Learning to design a nanobody against a virion structural protein

The target is a virion structural protein, with this sequence: MNLYLLERLDDVGYDEFDSIVVAAPTVQAACAIRPRGGWIPDNQAEDGVTLRIALIGTTHLPTGIVHTSFNAG

The starting nanobody, numbered sequentially along its chain, is: QVQLVESGGGLVQAGGSLRLSCAASGLTSSILVAGWFRQAPGKEREFVAAIDDDGVTYYADSVKGRFTISRDNSKNTQYLQMNSLKPEDTAVYYCAATIIIDPVELIVKDYWGQGTQVTVSS

A model of the two together, with the target as the first chain:
């Protein structure tokens, strides 16, 4: 499995996730994985969120989220 | 500007079927992953199904065997066939798509539709 960092490049509001680390076999599988409730944009953005995806390593972990970063305020 | 427009929602009796459509317009590149989420009143939005650009599909356990996701790349449209519907499937269904913005830096944008109501009566 690969380790991917998915991090927001747009403005991250209160009670939103700003990044996750996922174990996945492909970029597509990593993009299908969402934090709880999805990537919810702030009130100023009608579109979705903008993400950078980086391959940061490899793992023996099964597909899934291994870490989340949440902007609680 | 990318827009996702859902259609096909409505009222149906339990045991019935509906087919949701999500048409994408204004695309600047291909869709990497397309999918559906749903939100019932007072609950968090939850994952339903997704399909990637290699045709690999993903389903929530609660819909496996009843729902089928597919796509028609010639129309930039994805479909969710929902069979054997239950009252618990009542929700607003949102389509979603992840579009590549910069393939060198691997920057993507996640887009959402406005939602379509599905109501399953007993």
């Amino acid at each position: 499995m690969n380790l991917y960092l998915l991090e927001r490049l747009d403005d991250v509001g209160y009670d939103e996730f700003d990044s996750i680390v996922v174990a996945a076999p492909t970029v597509q599988a990593a993009c299908a994985i969402r934090p709880r409730g999805g990537w919810i944009p702030d009130n100023q953005a009608e579109d979705g969120v903008t993400l950078r995806i980086a391959l940061i390593g490899t793992t023996h972990l099964p597909t899934g989220i291994v870490h989340t970063s949440f902007n609680a305020g | 500007q990318v827009q996702l427009v859902e259609s096909g929602g409505g009222l149906v009796q339990a045991g019935g079927s509906l087919r949701l459509s999500c048409a994408a317009s204004g695309l600047t590149s291909s869709i990497l992953v397309a999918g559906w989420f749903r939100q019932a009143p007072g609950k968090e939005r939850e994952f339903v199904a997704a399909i990637d650009d290699d045709g690999v599909t993903y389903y929530a356990d609660s819909v496996k065997g009843r729902f089928t996701i597919s796509r028609d790349n010639s129309k930039n449209t994805q479909y969710l066939q929902m069979n054997s519907l239950k009252p618990e499937d009542t929700a607003v269904y949102y389509c979603a798509a992840t579009i590549i913005i910069d393939p060198v830096e691997l920057i993507v944008k996640d887009y959402w539709g406005q939602g379509t109501q599905v109501t399953v009566s007993s």

All structures here are model-generated, and effects on binding are predicted by scoring them, not measured.

What happens when the nanobody takes Asp53 to Leu in CDR2, with Thr98 to Ser and Ile107 to Gly in CDR3?

Prediction: The candidate scores far below the starting design, which remains the incumbent. Originally, Asp53 hydrogen-bonds to target Gln28, Thr98 rests on target Cys31, and Ile107 lies against target Leu9. The mutant cannot be placed reliably on the target, so blaming lost polarity or bulk is only an inference.

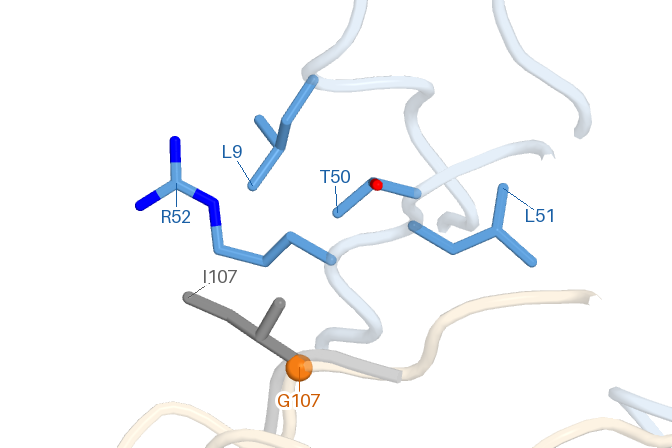
Ile107 to Gly near target Leu9 and Arg52, with the old side chain gray, the new residue orange and the target blue. Throughout, dashed lines are the polar contacts of just the one model drawn; the text counts only contacts that most of the models share.

How does CDR3 respond to Ala96 to Thr and Thr98 to Ile?

Prediction: The pair is predicted to improve binding and is carried forward. Position 96 still only grazes target Arg34, while Ile98 meets target Cys31 as threonine did. A larger, nonpolar side chain may suit that cysteine better. Framework Arg45 also gains a hydrogen bond to the backbone of target Gly37, and neither mutation can be credited alone.

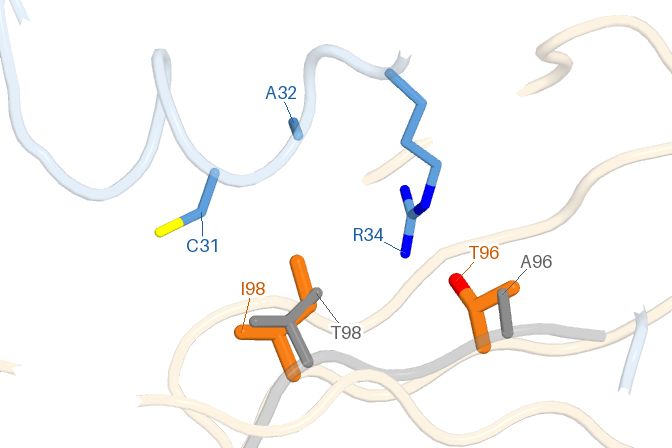
Thr98 to Ile and Ala96 to Thr beside target Cys31, Ala32 and Arg34.

What about Ile98 to Leu with Asp110 to Trp, also in CDR3?

Prediction: This scores far below the incumbent. Leu98 still touches target Cys31, and position 110 keeps its backbone hydrogen bond with target Val49. Tryptophan leans on target Arg34 and Val49, but it cannot reproduce aspartate's salt bridge to Arg34, probably the main cost. The nanobody's Arg45 also loses its bond to target Gly37.

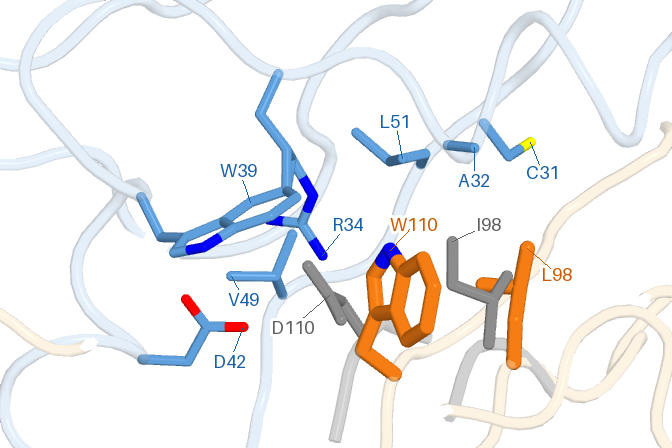
Asp110 to Trp and Ile98 to Leu among target Cys31, Arg34, Trp39 and Val49.

Where do the CDR3 mutations Pro103 to Ser and Asp110 to His lead?

Prediction: They are predicted to impair binding and are dropped. Neither residue at 103 makes lasting contact with the target. His110 hydrogen-bonds to target Arg34 and touches target Ile40, but the salt bridge disappears, as does the bond from nanobody Arg45 to target Gly37. A mostly neutral histidine seems an incomplete substitute for a negative charge.

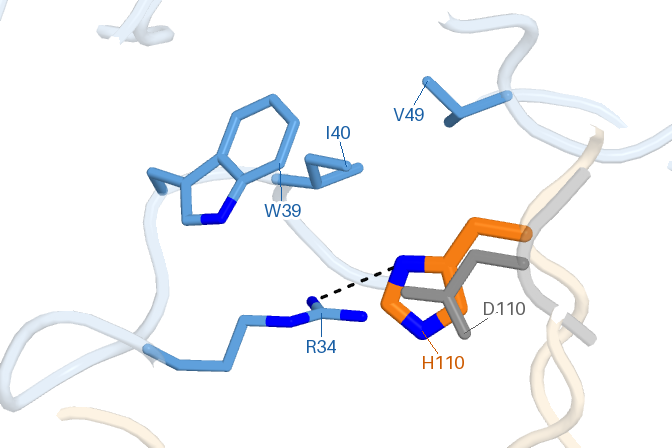
Asp110 to His near target Arg34, Ile40 and Val49.

How do Leu32 to Phe in CDR1 and Val56 to Thr in CDR2 fare?

Prediction: The candidate scores above the incumbent and replaces it. Leucine reaches only target Gln28, whereas the phenylalanine ring spreads across Val27, Gln28 and Cys31 on the target's helix. Position 56 has no persistent contact before or after, so broader coverage of the helix is the likelier explanation.

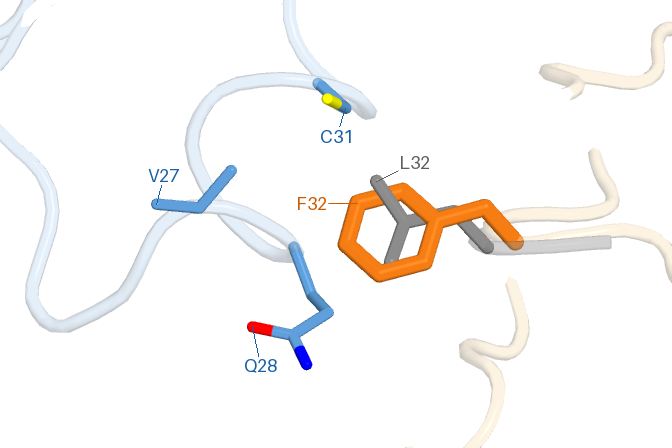
Leu32 to Phe beside target Val27, Gln28 and Cys31.

What follows from Asp53 to Glu in CDR2 and Val108 to Thr in CDR3?

Prediction: These conservative mutations are predicted to impair binding greatly. The longer glutamate keeps the charge but loses the hydrogen bond to target Gln28. Thr108 preserves the backbone bond with target Leu51, yet gives up valine's packing against Leu51 and Ile53. Its hydroxyl may be a poor match for that nonpolar stretch of target strand.

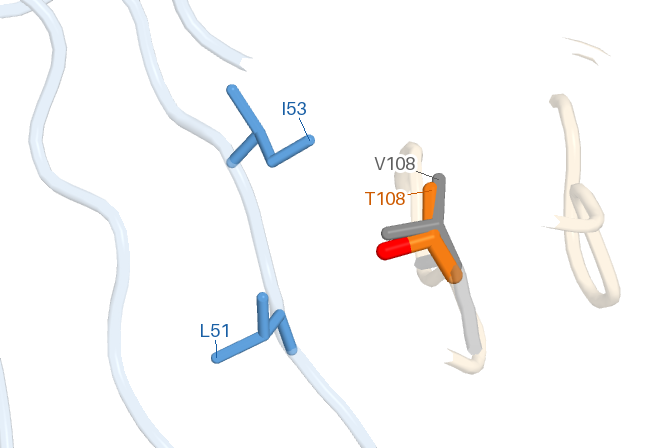
Val108 to Thr next to target Leu51 and Ile53.

What if neighbouring CDR3 positions change together, Ile107 to Ser and Val108 to Tyr?

Prediction: The result scores far below the incumbent. Serine only brushes target Leu9 and Arg52, where isoleucine sits closely. Tyr108 retains the backbone bond and contact with target Ile53, but no longer packs against target Leu51. Nanobody Leu106 also leaves target Val27 and Ile53 for Ala54, suggesting that the loop's fit is disturbed.

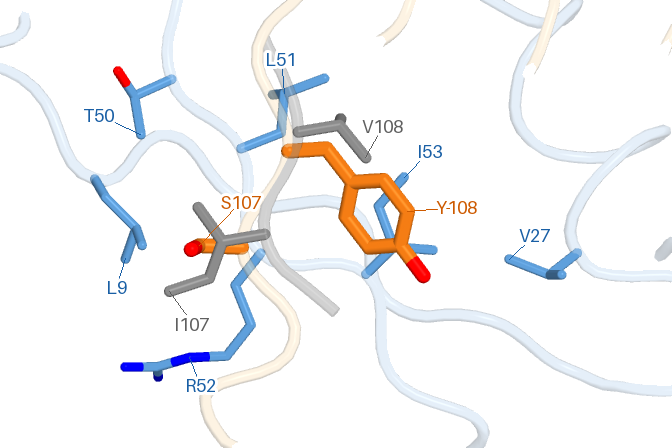
Val108 to Tyr and Ile107 to Ser with target Leu9, Leu51, Arg52 and Ile53.

How does Asp54 to Tyr in CDR2 combine with Leu106 to Gly and Ile107 to Arg in CDR3?

Prediction: The combination scores below the incumbent. Position 54 stays at the fringe of target Gln28. Gly106 keeps the backbone bond with target Ile53 but has no side chain to cover Val27 and Ile53. Arg107 retains target Leu9 and loses target Arg52, which shares its charge. Reduced packing plausibly explains the decline.

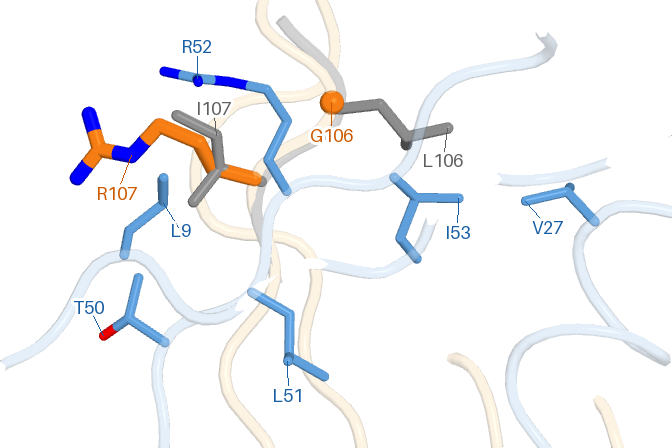
Leu106 to Gly and Ile107 to Arg near target Leu9, Val27, Arg52 and Ile53.

What comes of Asp54 to Thr in CDR2, with Ile98 to Trp and Tyr111 to His in CDR3?

Prediction: Binding is predicted to improve, and all three mutations join the incumbent. Isoleucine meets only target Cys31, while tryptophan also reaches Arg34, Trp39, Val49 and Leu51, spanning the target's helix and strand. Framework Trp112 gains contact with target Arg34 too.

Thr54 remains marginal, His111 gives up tyrosine's packing against target Asp47 and Gly48, and nanobody Arg45 and Thr96 lose hydrogen bonds. Burying the large indole ring probably outweighs these losses, although its effect is not isolated.

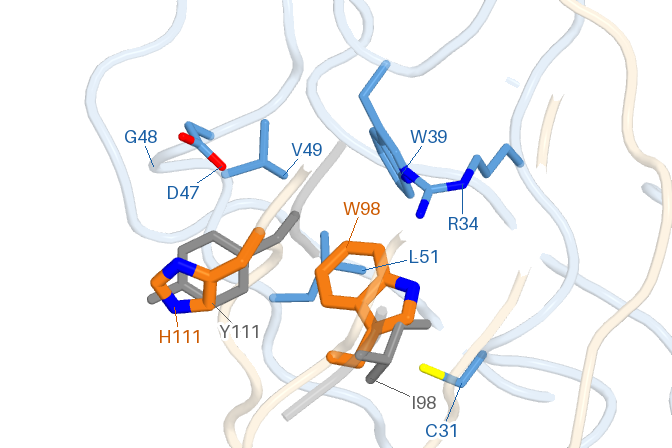
Ile98 to Trp and Tyr111 to His among target Cys31, Arg34, Trp39, Asp47, Val49 and Leu51.

What is the effect of Glu105 to Arg and Val108 to Thr in CDR3?

Prediction: The candidate scores far below the incumbent. Position 105 skims target Arg52 and Ile53 either way, and Thr108 even adds a hydrogen bond to the backbone of target Leu51. However, nanobody Trp98 loses target Val49, and Val33 loses target Ala32. A positive charge near Arg52 might also hurt, but the contacts do not clearly explain so large a drop.

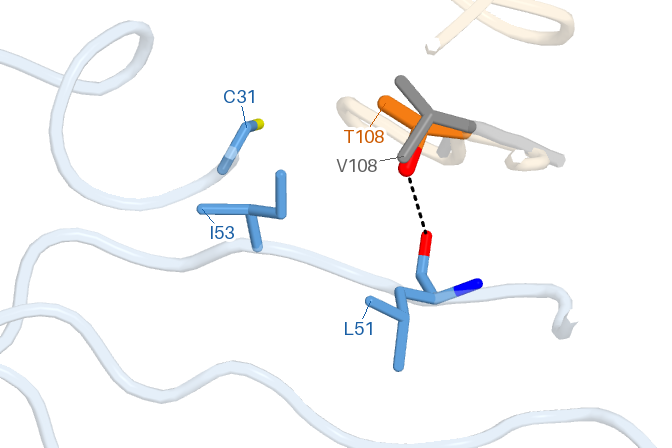
Val108 to Thr with target Cys31, Leu51 and Ile53.

What if Phe32 to Leu, Trp98 to Thr and His111 to Tyr restore the starting residues at those positions?

Prediction: The reversions are predicted to impair binding severely. Leu32 lets go of target Val27, and Thr98 retains only target Cys31 from tryptophan's broad footprint. Tyr111 recovers contact with target Asp47, apparently too little to offset the smaller side chains.

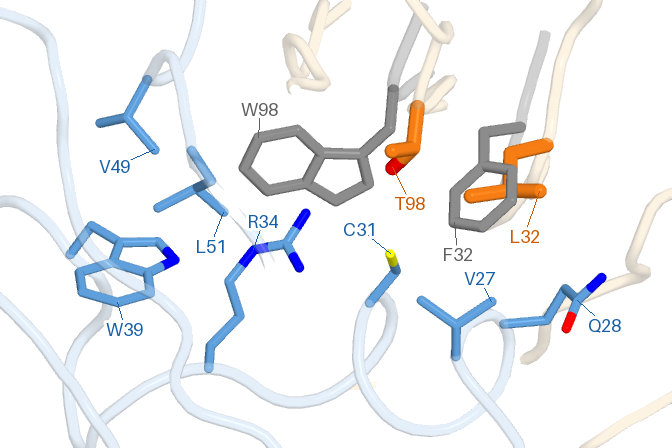
Trp98 to Thr and Phe32 to Leu near target Val27, Cys31, Trp39 and Leu51.

How do Phe32 to Val and Trp98 to Phe compare with the incumbent?

Prediction: Together they score below it. Val32 reaches only Gln28 on the target's helix. Phe98 holds on to target Cys31, Arg34 and Leu51 but falls short of Trp39 and Val49, so the smaller ring appears to do part of tryptophan's job.

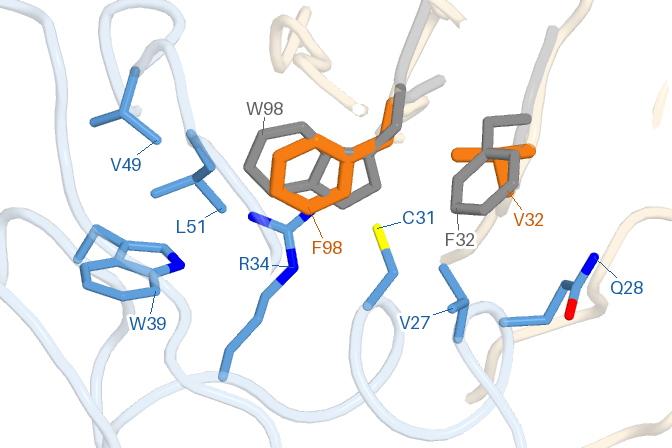
Trp98 to Phe and Phe32 to Val beside target Gln28, Cys31, Arg34 and Leu51.

What do Trp98 to Thr and His111 to Tyr do when Phe32 stays?

Prediction: This candidate scores far below the incumbent. Thr98 scarcely reaches target Cys31 and Arg34, and framework Trp112 loses Arg34. Tyr111 settles against target Asp47 and Gly48 without rescuing the design. The drop therefore needs no change at 32, and it most likely reflects the space tryptophan leaves empty.

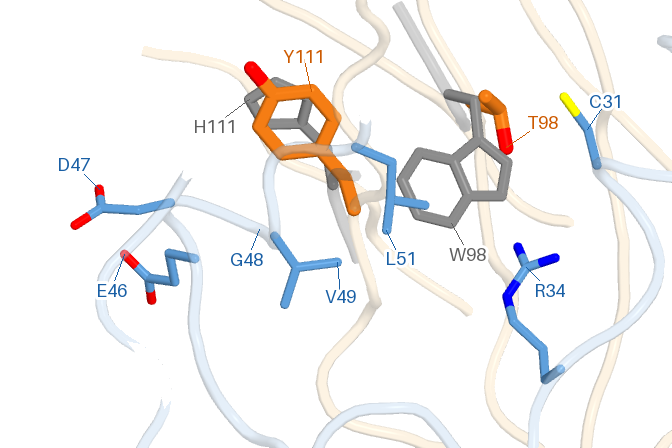
Trp98 to Thr and His111 to Tyr with target Cys31, Arg34, Asp47 and Gly48.

How does the interface take Phe32 to Gln and Trp98 to Tyr?

Prediction: The pair is predicted to impair binding substantially. Tyr98 hydrogen-bonds to target Trp39 and touches Cys31, Arg34 and Leu51, but misses Val49. Polar Gln32 keeps target Cys31 while losing Val27 and Gln28. The added hydrogen bond seems not to repay the lost nonpolar coverage.

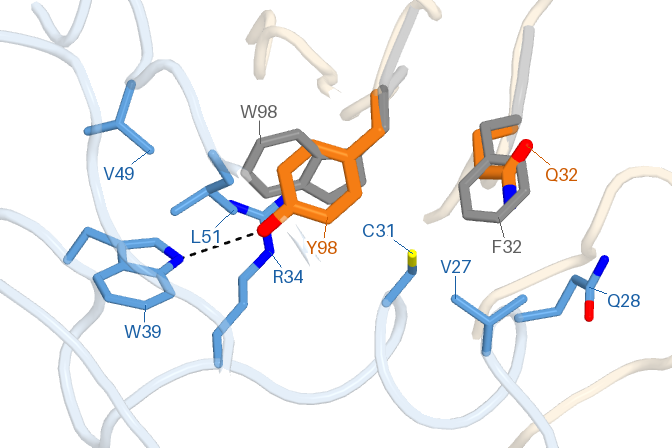
Trp98 to Tyr and Phe32 to Gln near target Val27, Gln28, Cys31 and Trp39.

What about Val33 to Tyr in CDR1, alongside Trp98 to Met and Asp110 to Arg?

Prediction: The trio scores far below the incumbent. Tyr33 keeps target Cys31 and Ala32 but loses Gln28, and Met98 contacts only Cys31. Arg110 maintains the backbone bonds with target Gly48 and Val49, yet puts a positive charge beside target Arg34 in place of the salt bridge. Repulsion and lost packing may both contribute.

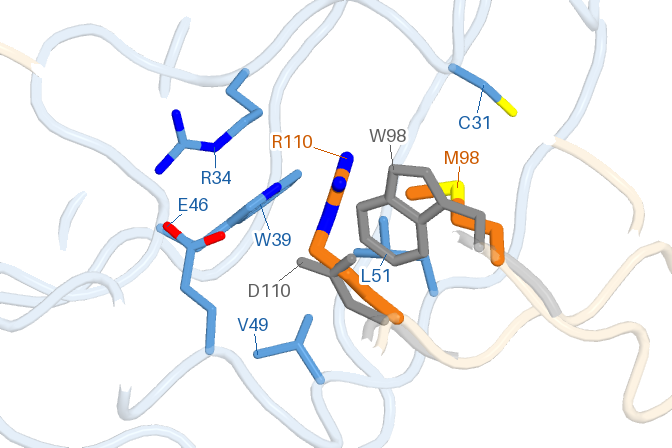
Asp110 to Arg and Trp98 to Met among target Cys31, Arg34, Trp39 and Val49.

Where do Phe32 to Leu, Asp110 to Val and His111 to Tyr leave the design?

Prediction: It scores far below the incumbent. Val110 lies against target Val49 but forfeits the salt bridge to Arg34 and the backbone bond with Gly48. Leu32 covers only target Gln28, while Tyr111 regains target Asp47. Once again, nonpolar contact at 110 appears not to replace charge pairing.

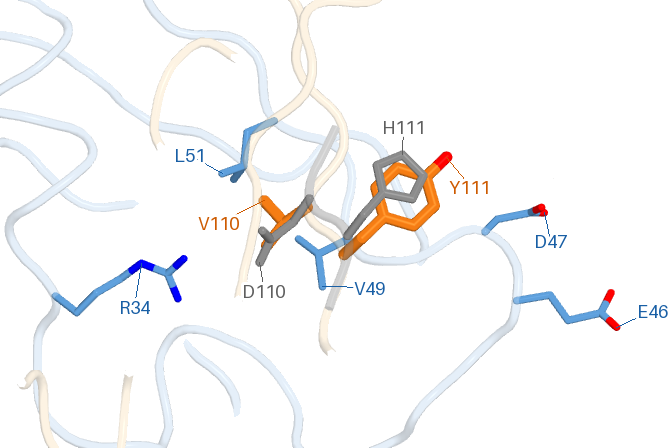
Asp110 to Val and His111 to Tyr beside target Arg34, Asp47 and Val49.

What results from Leu106 to Glu and Ile107 to Leu in CDR3?

Prediction: These mutations are predicted to impair binding sharply. Glu106 keeps its backbone bond but loses side-chain contact with target Val27 and Ile53, a nonpolar patch probably unsuited to a charge. Leu107 stays on target Arg52 but slips off Leu9.

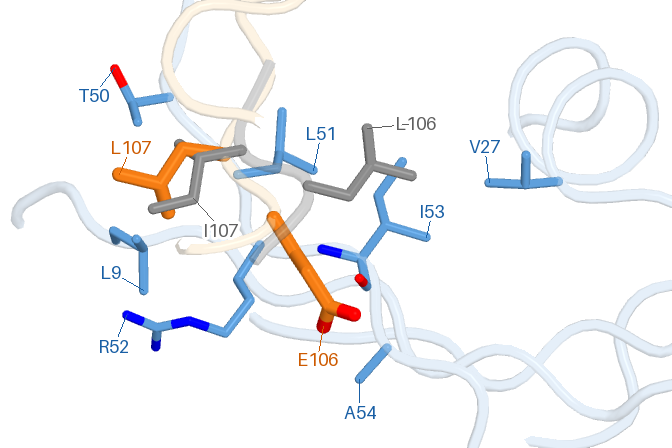
Leu106 to Glu and Ile107 to Leu with target Leu9, Val27, Arg52 and Ile53.

How do Glu105 to Gln and Ile107 to Tyr perform in the same loop?

Prediction: They score far below the incumbent. Gln105 remains peripheral, and Tyr107 touches target Leu9 and Arg52 just as isoleucine does. Elsewhere, nanobody Trp98 loses target Trp39 while Trp112 gains target Ile40. These modest shifts leave the size of the drop unexplained.

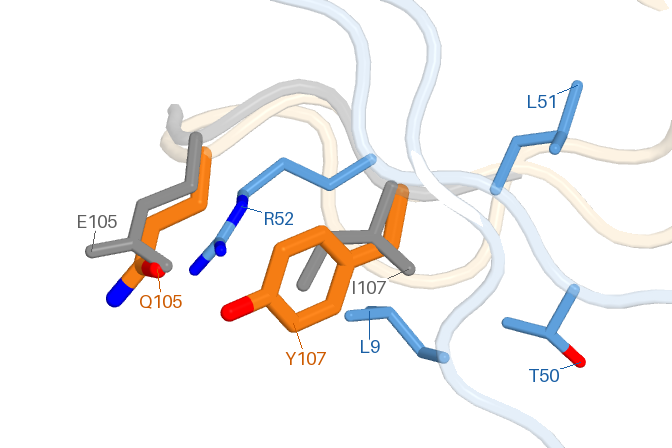
Ile107 to Tyr and Glu105 to Gln near target Leu9 and Arg52.

The best design overall carries Leu32 to Phe, Asp54 to Thr, Val56 to Thr, Ala96 to Thr, Thr98 to Trp and Tyr111 to His. It scores far above the start, and its interface is modelled with confidence.

Its sequence is: QVQLVESGGGLVQAGGSLRLSCAASGLTSSIFVAGWFRQAPGKEREFVAAIDDTGTTYYADSVKGRFTISRDNSKNTQYLQMNSLKPEDTAVYYCTAWIIIDPVELIVKDHWGQGTQVTVSS

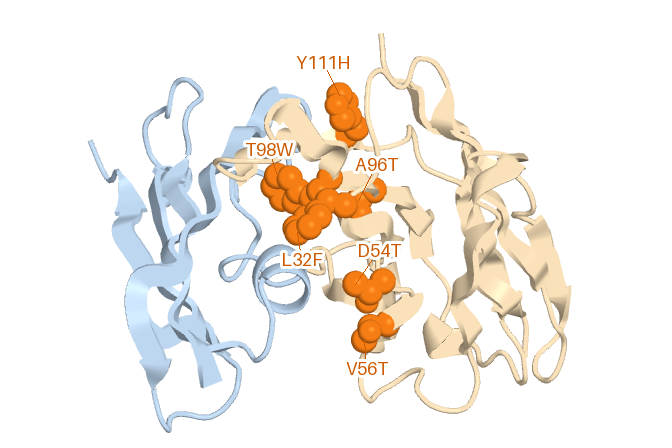
The whole final complex, with the target pale blue, the nanobody pale orange and side chains that differ from the start as orange spheres.

Against this target, the predictions favor large aromatic side chains at two nanobody positions: Phe32 over the target's helix, and Trp98 between its Cys31, Arg34, Trp39, Val49 and Leu51. They also favor Asp110 opposite target Arg34, and the short Asp53 hydrogen-bonded to target Gln28. CDR3 pairs its backbone with the target's strand through positions 106, 108 and 110, and does best with aliphatic Leu106, Ile107 and Val108. The changes at 54, 56, 96 and 111 make little contact and may be passengers.

Because mutations come in groups, these preferences are inferences. The predictions argue against shrinking 32 or 98, removing the negative charge at 110, or putting glycine, polar residues or tyrosine at 106 to 108, even where the backbone hydrogen bonds survive.